# Nanobody design against a bacterial nucleotidyltransferase family protein

The target is a bacterial protein of the nucleotidyltransferase family. Its site combines a hydrophobic stretch of helix, the loop that follows it, a strand edge and residues near both ends of the chain.

Target sequence: MTGGEKKDFADFIAALNAQGVEYVIVGGYAVVFHGHVRFTKDIDILVRPTPRNAKRLMSALKGFGFGGLGLKESDVRPGNIIQLGRPPNRIDLLMSIDGVDADAAWDERVMGSFLGQTAGFLSKERLIENKKATGRTQDRADAEALERE

Starting nanobody (VHH): QVQLVESGGGLVQPGGSLRLSCAASGFTIDDAVLAWFRQAPGKEREGVSWLIVIYELTTYVDSVKDRFTISRHNANNTVYLQMNMLKPEDTAIYYCAASLKPPKNLFSPDGYYWGQGTQVTVSS

All structures and binding outcomes here are computed, not measured. Numbering runs sequentially along each chain rather than by an antibody scheme, and residues belong to the binder unless identified as the target's.

In the starting model, CDR2 rests Tyr55 and Leu57 against the target's hydrophobic patch and pairs its backbone with target Ser113, Leu115 and Gly116. CDR3 follows the target loop at Gly35 and Val37. Each design is built on and compared with the baseline, the best design so far.

## Design 1

Variant Leu57→Ala/Phe107→Arg shows a large loss in predicted affinity. In the baseline, Leu57 in CDR2 sits against target Phe33, Phe114 and Phe121, while Phe107 in CDR3 covers target His34 and Gly35. The variant cannot be placed reliably, so its contacts are unknown. Alanine is plausibly too short to fill the aromatic patch, but the two replacements are not separated. Neither is kept.

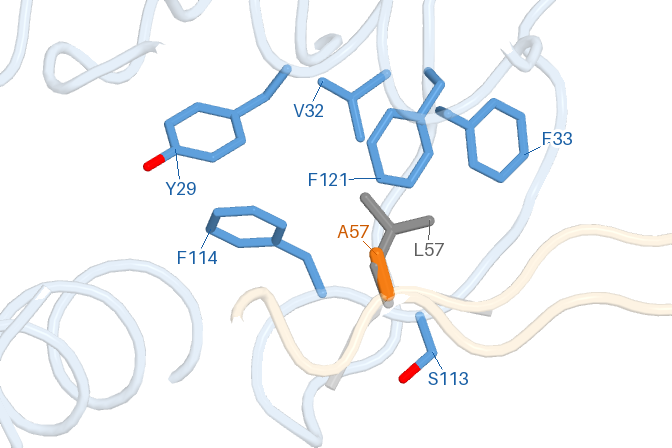
Leu57→Ala beside target Phe33, Phe114 and Phe121, with the old side chain in gray, the new one in orange and target residues in blue. Only one of the repeated predictions is pictured each time, with dashes for its possible hydrogen bonds; the text counts only contacts that most of the models share.

## Design 2

In the Ile54→Arg/Tyr55→Phe/Leu57→Tyr/Phe107→Trp variant, predicted recognition of the target is far poorer. The baseline has the Ile54 backbone hydrogen-bonded to target Lys6 and Tyr55 against target Tyr29 and Val32. No dependable binding geometry emerges for the variant. Arginine near a lysine may be repelled, and larger rings at 57 and 107 may crowd the interface, though both ideas are conjecture. The starting design remains the baseline.

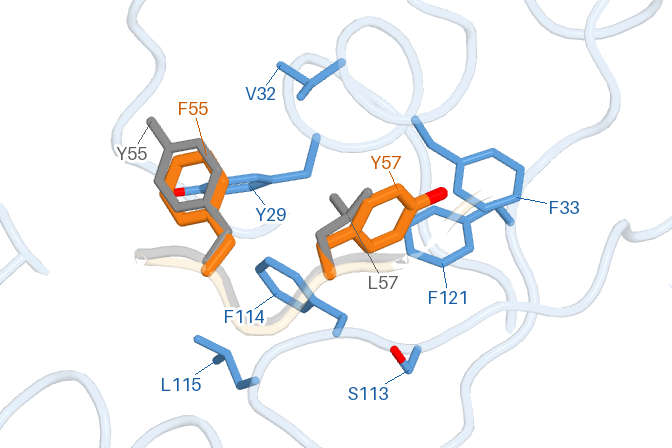
Leu57→Tyr/Tyr55→Phe, laid onto the earlier design's pose, near target Tyr29, Val32, Phe33 and Phe114.

## Design 3

With Pro103→Leu/Asn105→Leu in place, the binder is predicted to fall far short of the baseline. The original CDR3 residues only graze the target, Pro103 at target Val37 and Asn105 at target Gly35, and the variant's placement is uncertain. Such light contacts do not explain the loss, although removing a proline could loosen the loop. The pair is dropped.

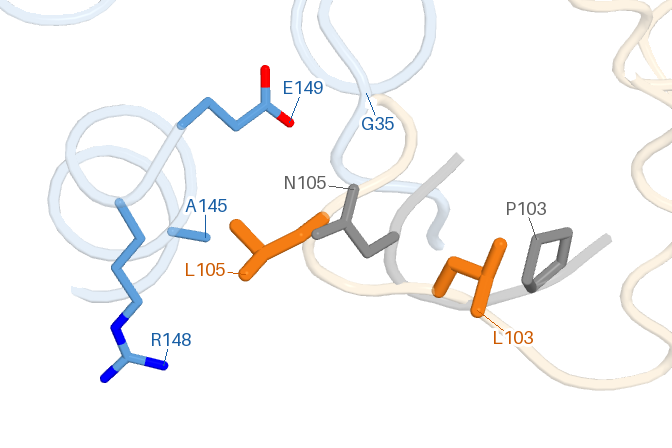
Asn105→Leu/Pro103→Leu with target Gly35, Ala145, Arg148 and Glu149.

## Design 4

For Leu57→Met/Lys104→Met, the direction of predicted binding is upward. Met57 retains leucine's aromatic partners and also reaches target Tyr29 and Val32. Met104 keeps the backbone hydrogen bond to target Val37 and now packs against that residue too. Nearby, Tyr55 gains contact with target Met1 and Phe114 and a hydrogen bond to the target Arg38 backbone, while Thr58 loses part of its bonding to target Ser113.

Flexible, nonpolar side chains seem to suit both surfaces, though either replacement could account for the gain. Both enter the baseline.

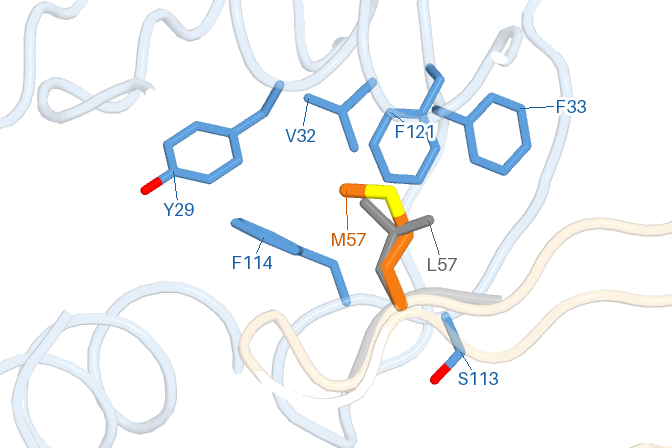
Leu57→Met among target Tyr29, Val32, Phe33, Phe114 and Phe121.

## Design 5

Variant Ile52→Val/Met57→Ile/Lys101→Glu/Met104→Lys shows a loss in computed affinity. Val52 touches target Val32 as well as Val37, but Ile57 no longer reaches target Phe121. Lys104 trades packing and backbone pairing with target Val37 for a backbone hydrogen bond to target His36. Position 101 has no lasting contact with either charge. The looser hold of position 104 is one possible cause among these simultaneous changes, and design 4 stays the baseline.

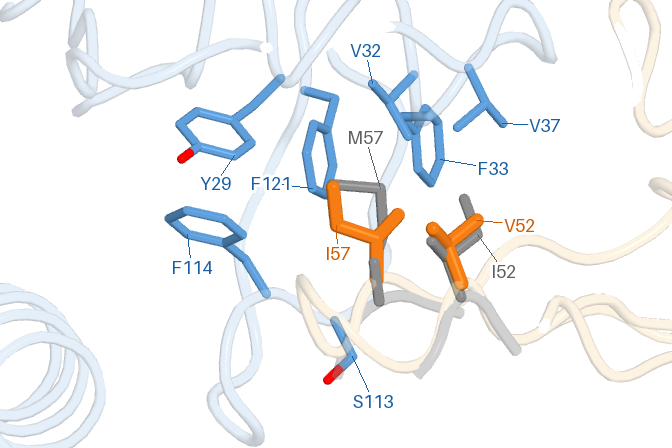
Met57→Ile/Ile52→Val with target Val32, Phe33, Val37, Phe114 and Phe121.

## Design 6

In the Pro102→Leu/Asn105→Ser variant, modelled recognition of the target is better. Pro102 only brushes target Val37, whereas Leu102 lies against both Val37 and Phe39 of the target. Ser105 remains peripheral, like the asparagine, skimming target Gly35 and Glu149. The added hydrophobic contact at 102 is the likelier explanation, but it is not tested alone. Both replacements carry forward.

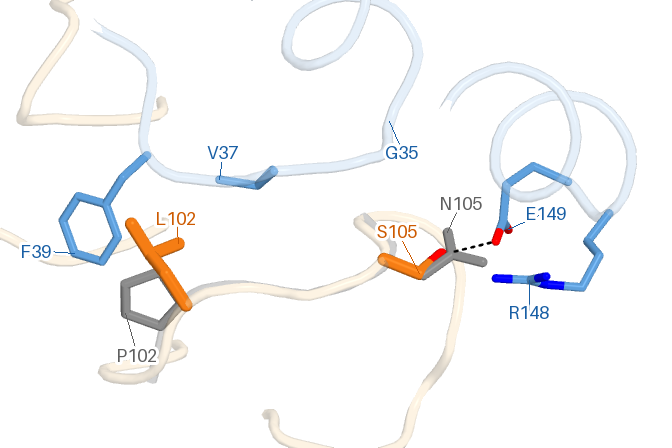
Pro102→Leu/Asn105→Ser near target Gly35, Val37, Phe39 and Glu149.

## Design 7

With Ile29→Leu/Met57→Ile/Ser105→Leu/Phe107→Arg in place, the binder is expected to outbind the baseline. Leu105 turns a marginal position into one that packs against target His36, Ala145 and Glu149. Arg107 gives up phenylalanine's contact with target His34 and Gly35, but adds a salt bridge and a backbone hydrogen bond to target Glu149. Ile57 keeps target Val32, Phe33 and Phe114 while losing Tyr29 and Phe121. Binder position 29, in CDR1, makes no steady contact before or after.

A firmer grip on the target's C-terminal end plausibly outweighs the smaller footprint at 57. All four replacements join the baseline. Arg107 and Leu105 also appear in designs 1 and 3, so a losing combination need not rule out each of its members.

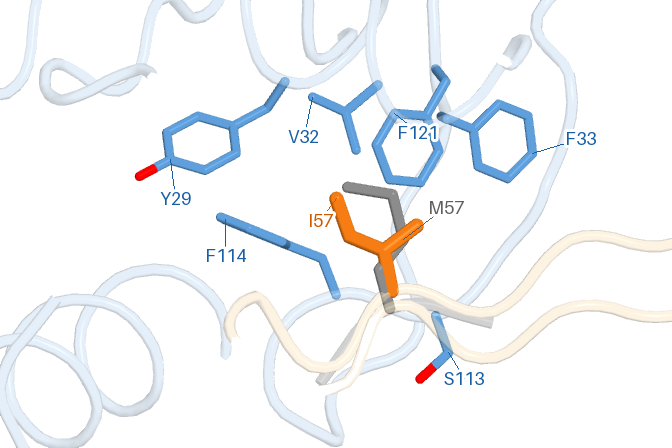
Met57→Ile among target Tyr29, Val32, Phe33, Phe114 and Phe121.

## Design 8

For Tyr55→Val/Leu105→Val, predicted binding moves sharply downward. Val55 retains contact with target Tyr29 and backbone pairing with target Leu115. It loses tyrosine's packing against target Met1, Val32 and Thr40, along with the hydrogen bonds to the target backbone at Arg38 and Thr40. Val105 makes only glancing contacts and misses target Ala145. Valine appears too short at both positions, and design 7 remains the baseline.

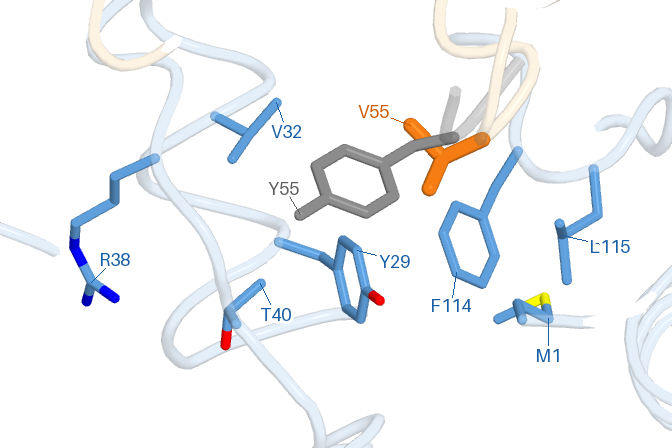
Tyr55→Val with target Met1, Tyr29, Val32, Arg38 and Thr40.

## Design 9

Variant Tyr55→Pro/Ile57→Phe/Thr58→Asn/Leu106→Val shows a large loss in modelled affinity. In the baseline, the backbones of Tyr55, Thr58 and Leu106 pair with target Leu115, Ser113 and Gly35, respectively, and Ile57 occupies the aromatic patch. The variant has no trustworthy docked arrangement. Proline removes both the ring and the backbone NH at 55, which could be costly, but the other replacements may contribute. None is kept.

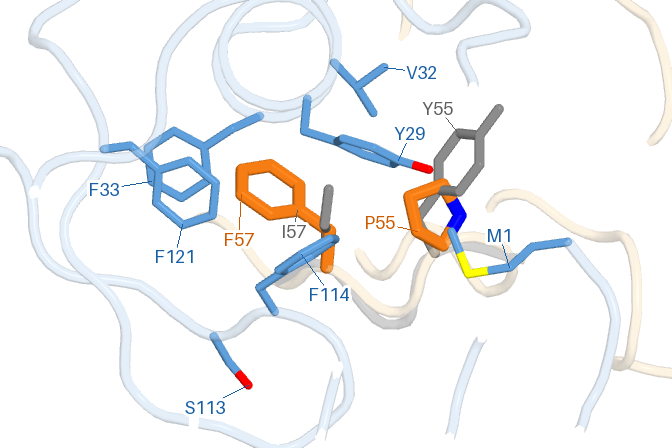
Tyr55→Pro/Ile57→Phe, laid onto the earlier design's pose, near target Tyr29, Val32, Phe33 and Phe114.

## Design 10

In the Leu102→Arg/Pro103→Ile variant, computed recognition of the target is much poorer. Leucine's packing against target Val37 and Phe39 gives way to faint contact, as does proline's against target Arg38. Thr58 also loses its backbone pairing with target Ser113. Arginine may be ill suited to a nonpolar surface beside target Arg38, and losing Pro103 may alter the loop's shape. The baseline is unchanged.

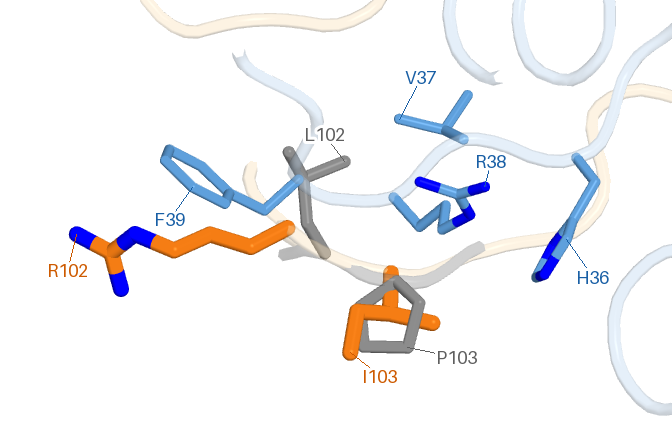
Leu102→Arg/Pro103→Ile along target His36, Val37, Arg38 and Phe39.

## Design 11

With Tyr55→Leu/Leu102→Glu in place, the binder is predicted to underperform the baseline by a wide margin. Leu55 preserves much of tyrosine's packing but cannot supply its hydrogen bonds to the target backbone at Arg38 and Thr40. Glu102 leaves target Val37, lies against target Arg38 and Phe39, and hydrogen-bonds to the latter's backbone. Glu56 and Thr58 lose their backbone pairing with target Leu115 and Ser113.

Hydrophobic bulk alone may be insufficient at 55, although the charge at 102 could matter as much. Both replacements are discarded.

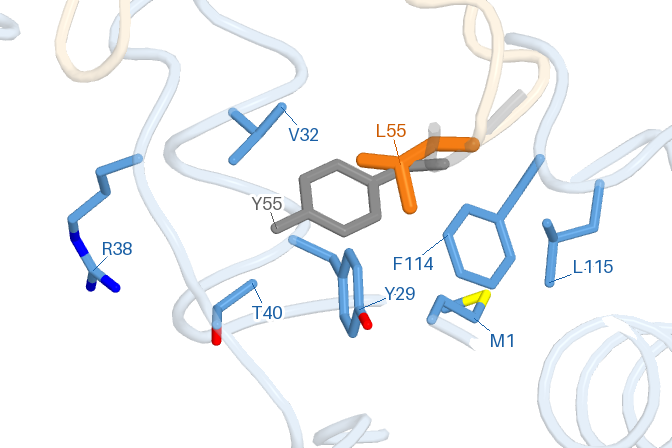
Tyr55→Leu with target Met1, Tyr29, Val32, Arg38 and Thr40.

## Design 12

For Leu105→Arg/Arg107→Ile, the computed trend in binding is steeply downward. The salt bridge to target Glu149 shifts from position 107 to 105, and Ile107 merely rests against that glutamate. Arg105 also hydrogen-bonds to the target Arg148 backbone, but leucine's packing against target His36 and Ala145 disappears. A relocated salt bridge apparently cannot substitute for the combination of Leu105 and Arg107, which stays in the baseline.

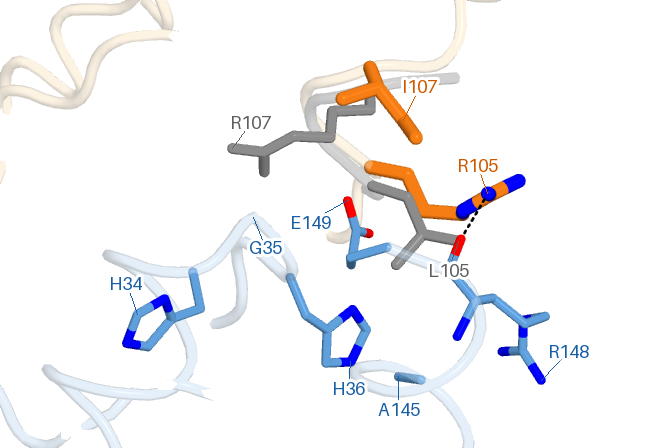
Leu105→Arg/Arg107→Ile near target His36, Ala145, Arg148 and Glu149.

## Design 13

Variant Ile57→Leu/Met104→Lys/Leu105→Asn/Arg107→Phe shows a large drop in predicted affinity. All four replacements restore starting residues. Leu57 exchanges target Val32 for Phe121, and Lys104 keeps only its backbone bond to target Val37. Asn105 hydrogen-bonds to target Glu149 but leaves target His36 and Ala145, while Phe107 returns to target His34 and Gly35 at the cost of the salt bridge. The result supports the baseline residues as a group, and they are retained.

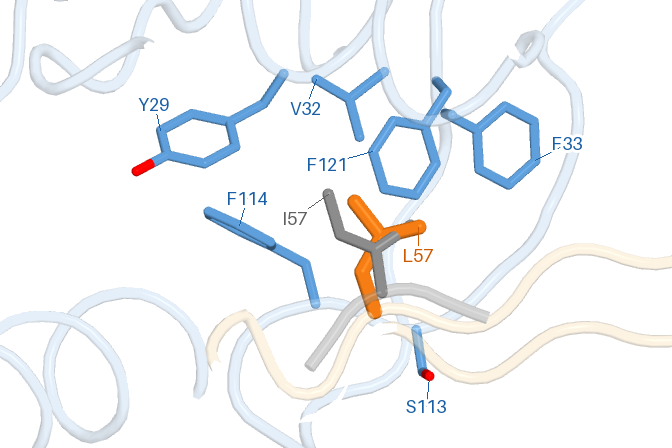
Ile57→Leu among target Val32, Phe33, Phe114 and Phe121.

## Design 14

In the Val33→Ile/Ile52→Leu/Thr59→Tyr/Arg107→Tyr variant, recognition of the target is expected to be far poorer. In the baseline, binder Val33 grazes target Val37, Ile52 meets target Val32 and Val37, and Thr59 packs against target Phe33 and bonds to its backbone. The variant's position on the target is unresolved. Tyr107 cannot form a salt bridge with target Glu149, and Tyr59 may be too bulky, but the cause is not isolated. The baseline stands.

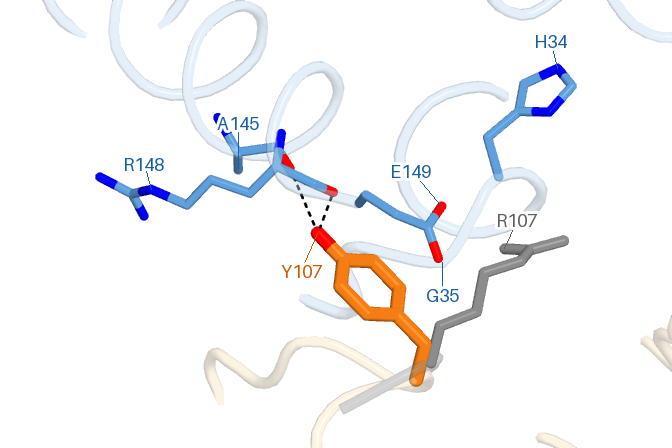
Arg107→Tyr near target His34, Gly35 and Glu149.

## Design 15

With Pro103→Val/Leu106→Pro in place, the binder is modelled as far weaker than the baseline. Beforehand, Pro103 rests against target Arg38, and Leu106 covers target Gly35 and Val37 while pairing with the Gly35 backbone. No reliable complex is obtained for the variant. Proline at 106 lacks a backbone NH and could disrupt that pairing, while valine at 103 could relax the loop. Neither is adopted.

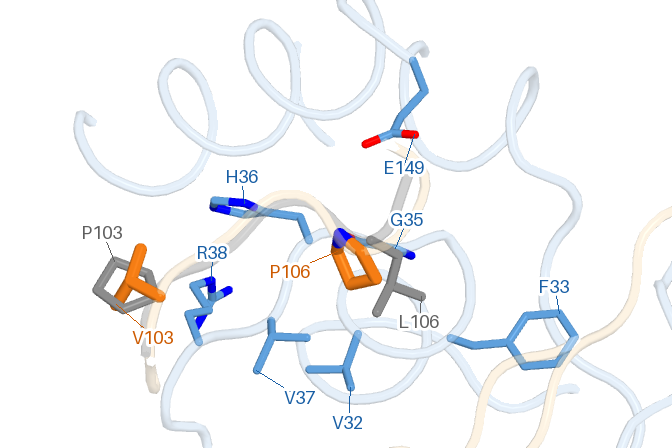
Leu106→Pro/Pro103→Val along target Gly35, His36, Val37 and Arg38.

## The final design

Design 7 is the best overall, with far better predicted binding than the start. Its net replacements are Ile29→Leu/Leu57→Ile/Pro102→Leu/Lys104→Met/Asn105→Leu/Phe107→Arg, and its interface is modelled with confidence.

Final sequence: QVQLVESGGGLVQPGGSLRLSCAASGFTLDDAVLAWFRQAPGKEREGVSWLIVIYEITTYVDSVKDRFTISRHNANNTVYLQMNMLKPEDTAIYYCAASLKLPMLLRSPDGYYWGQGTQVTVSS

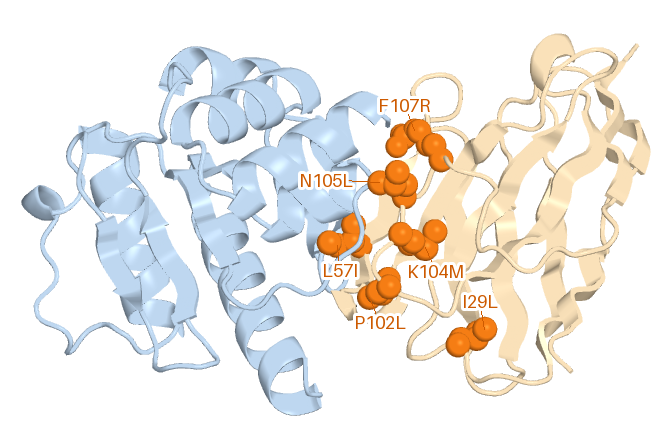
The whole final complex, with the target in pale blue, the binder in pale orange and side chains that differ from the start as orange spheres.

## What this target wants from a binder

Every design changes several residues, so preferences at single positions are inferences.

In CDR2, the predictions favor tyrosine at 55, which combines packing with hydrogen bonds to the target backbone at Arg38 and Thr40. At 57 they favor a medium-sized nonpolar side chain, such as isoleucine or methionine, against target Val32, Phe33 and Phe114. Backbone pairing from positions 55, 56 and 58 holds this loop along target Ser113 and Leu115.

In CDR3, the predictions favor nonpolar Leu102 and Met104 over target Val37, Leu105 against target His36 and Ala145, and positively charged Arg107 beside target Glu149. Pro103 and the backbone bonds from 104 and 106 appear to keep these side chains aligned.

The predictions disfavor combinations that remove Tyr55 or Pro103, put a charge at 102, place alanine or an aromatic ring at 57, swap Leu105 for a shorter or charged residue, or introduce proline where the backbone pairs with the target.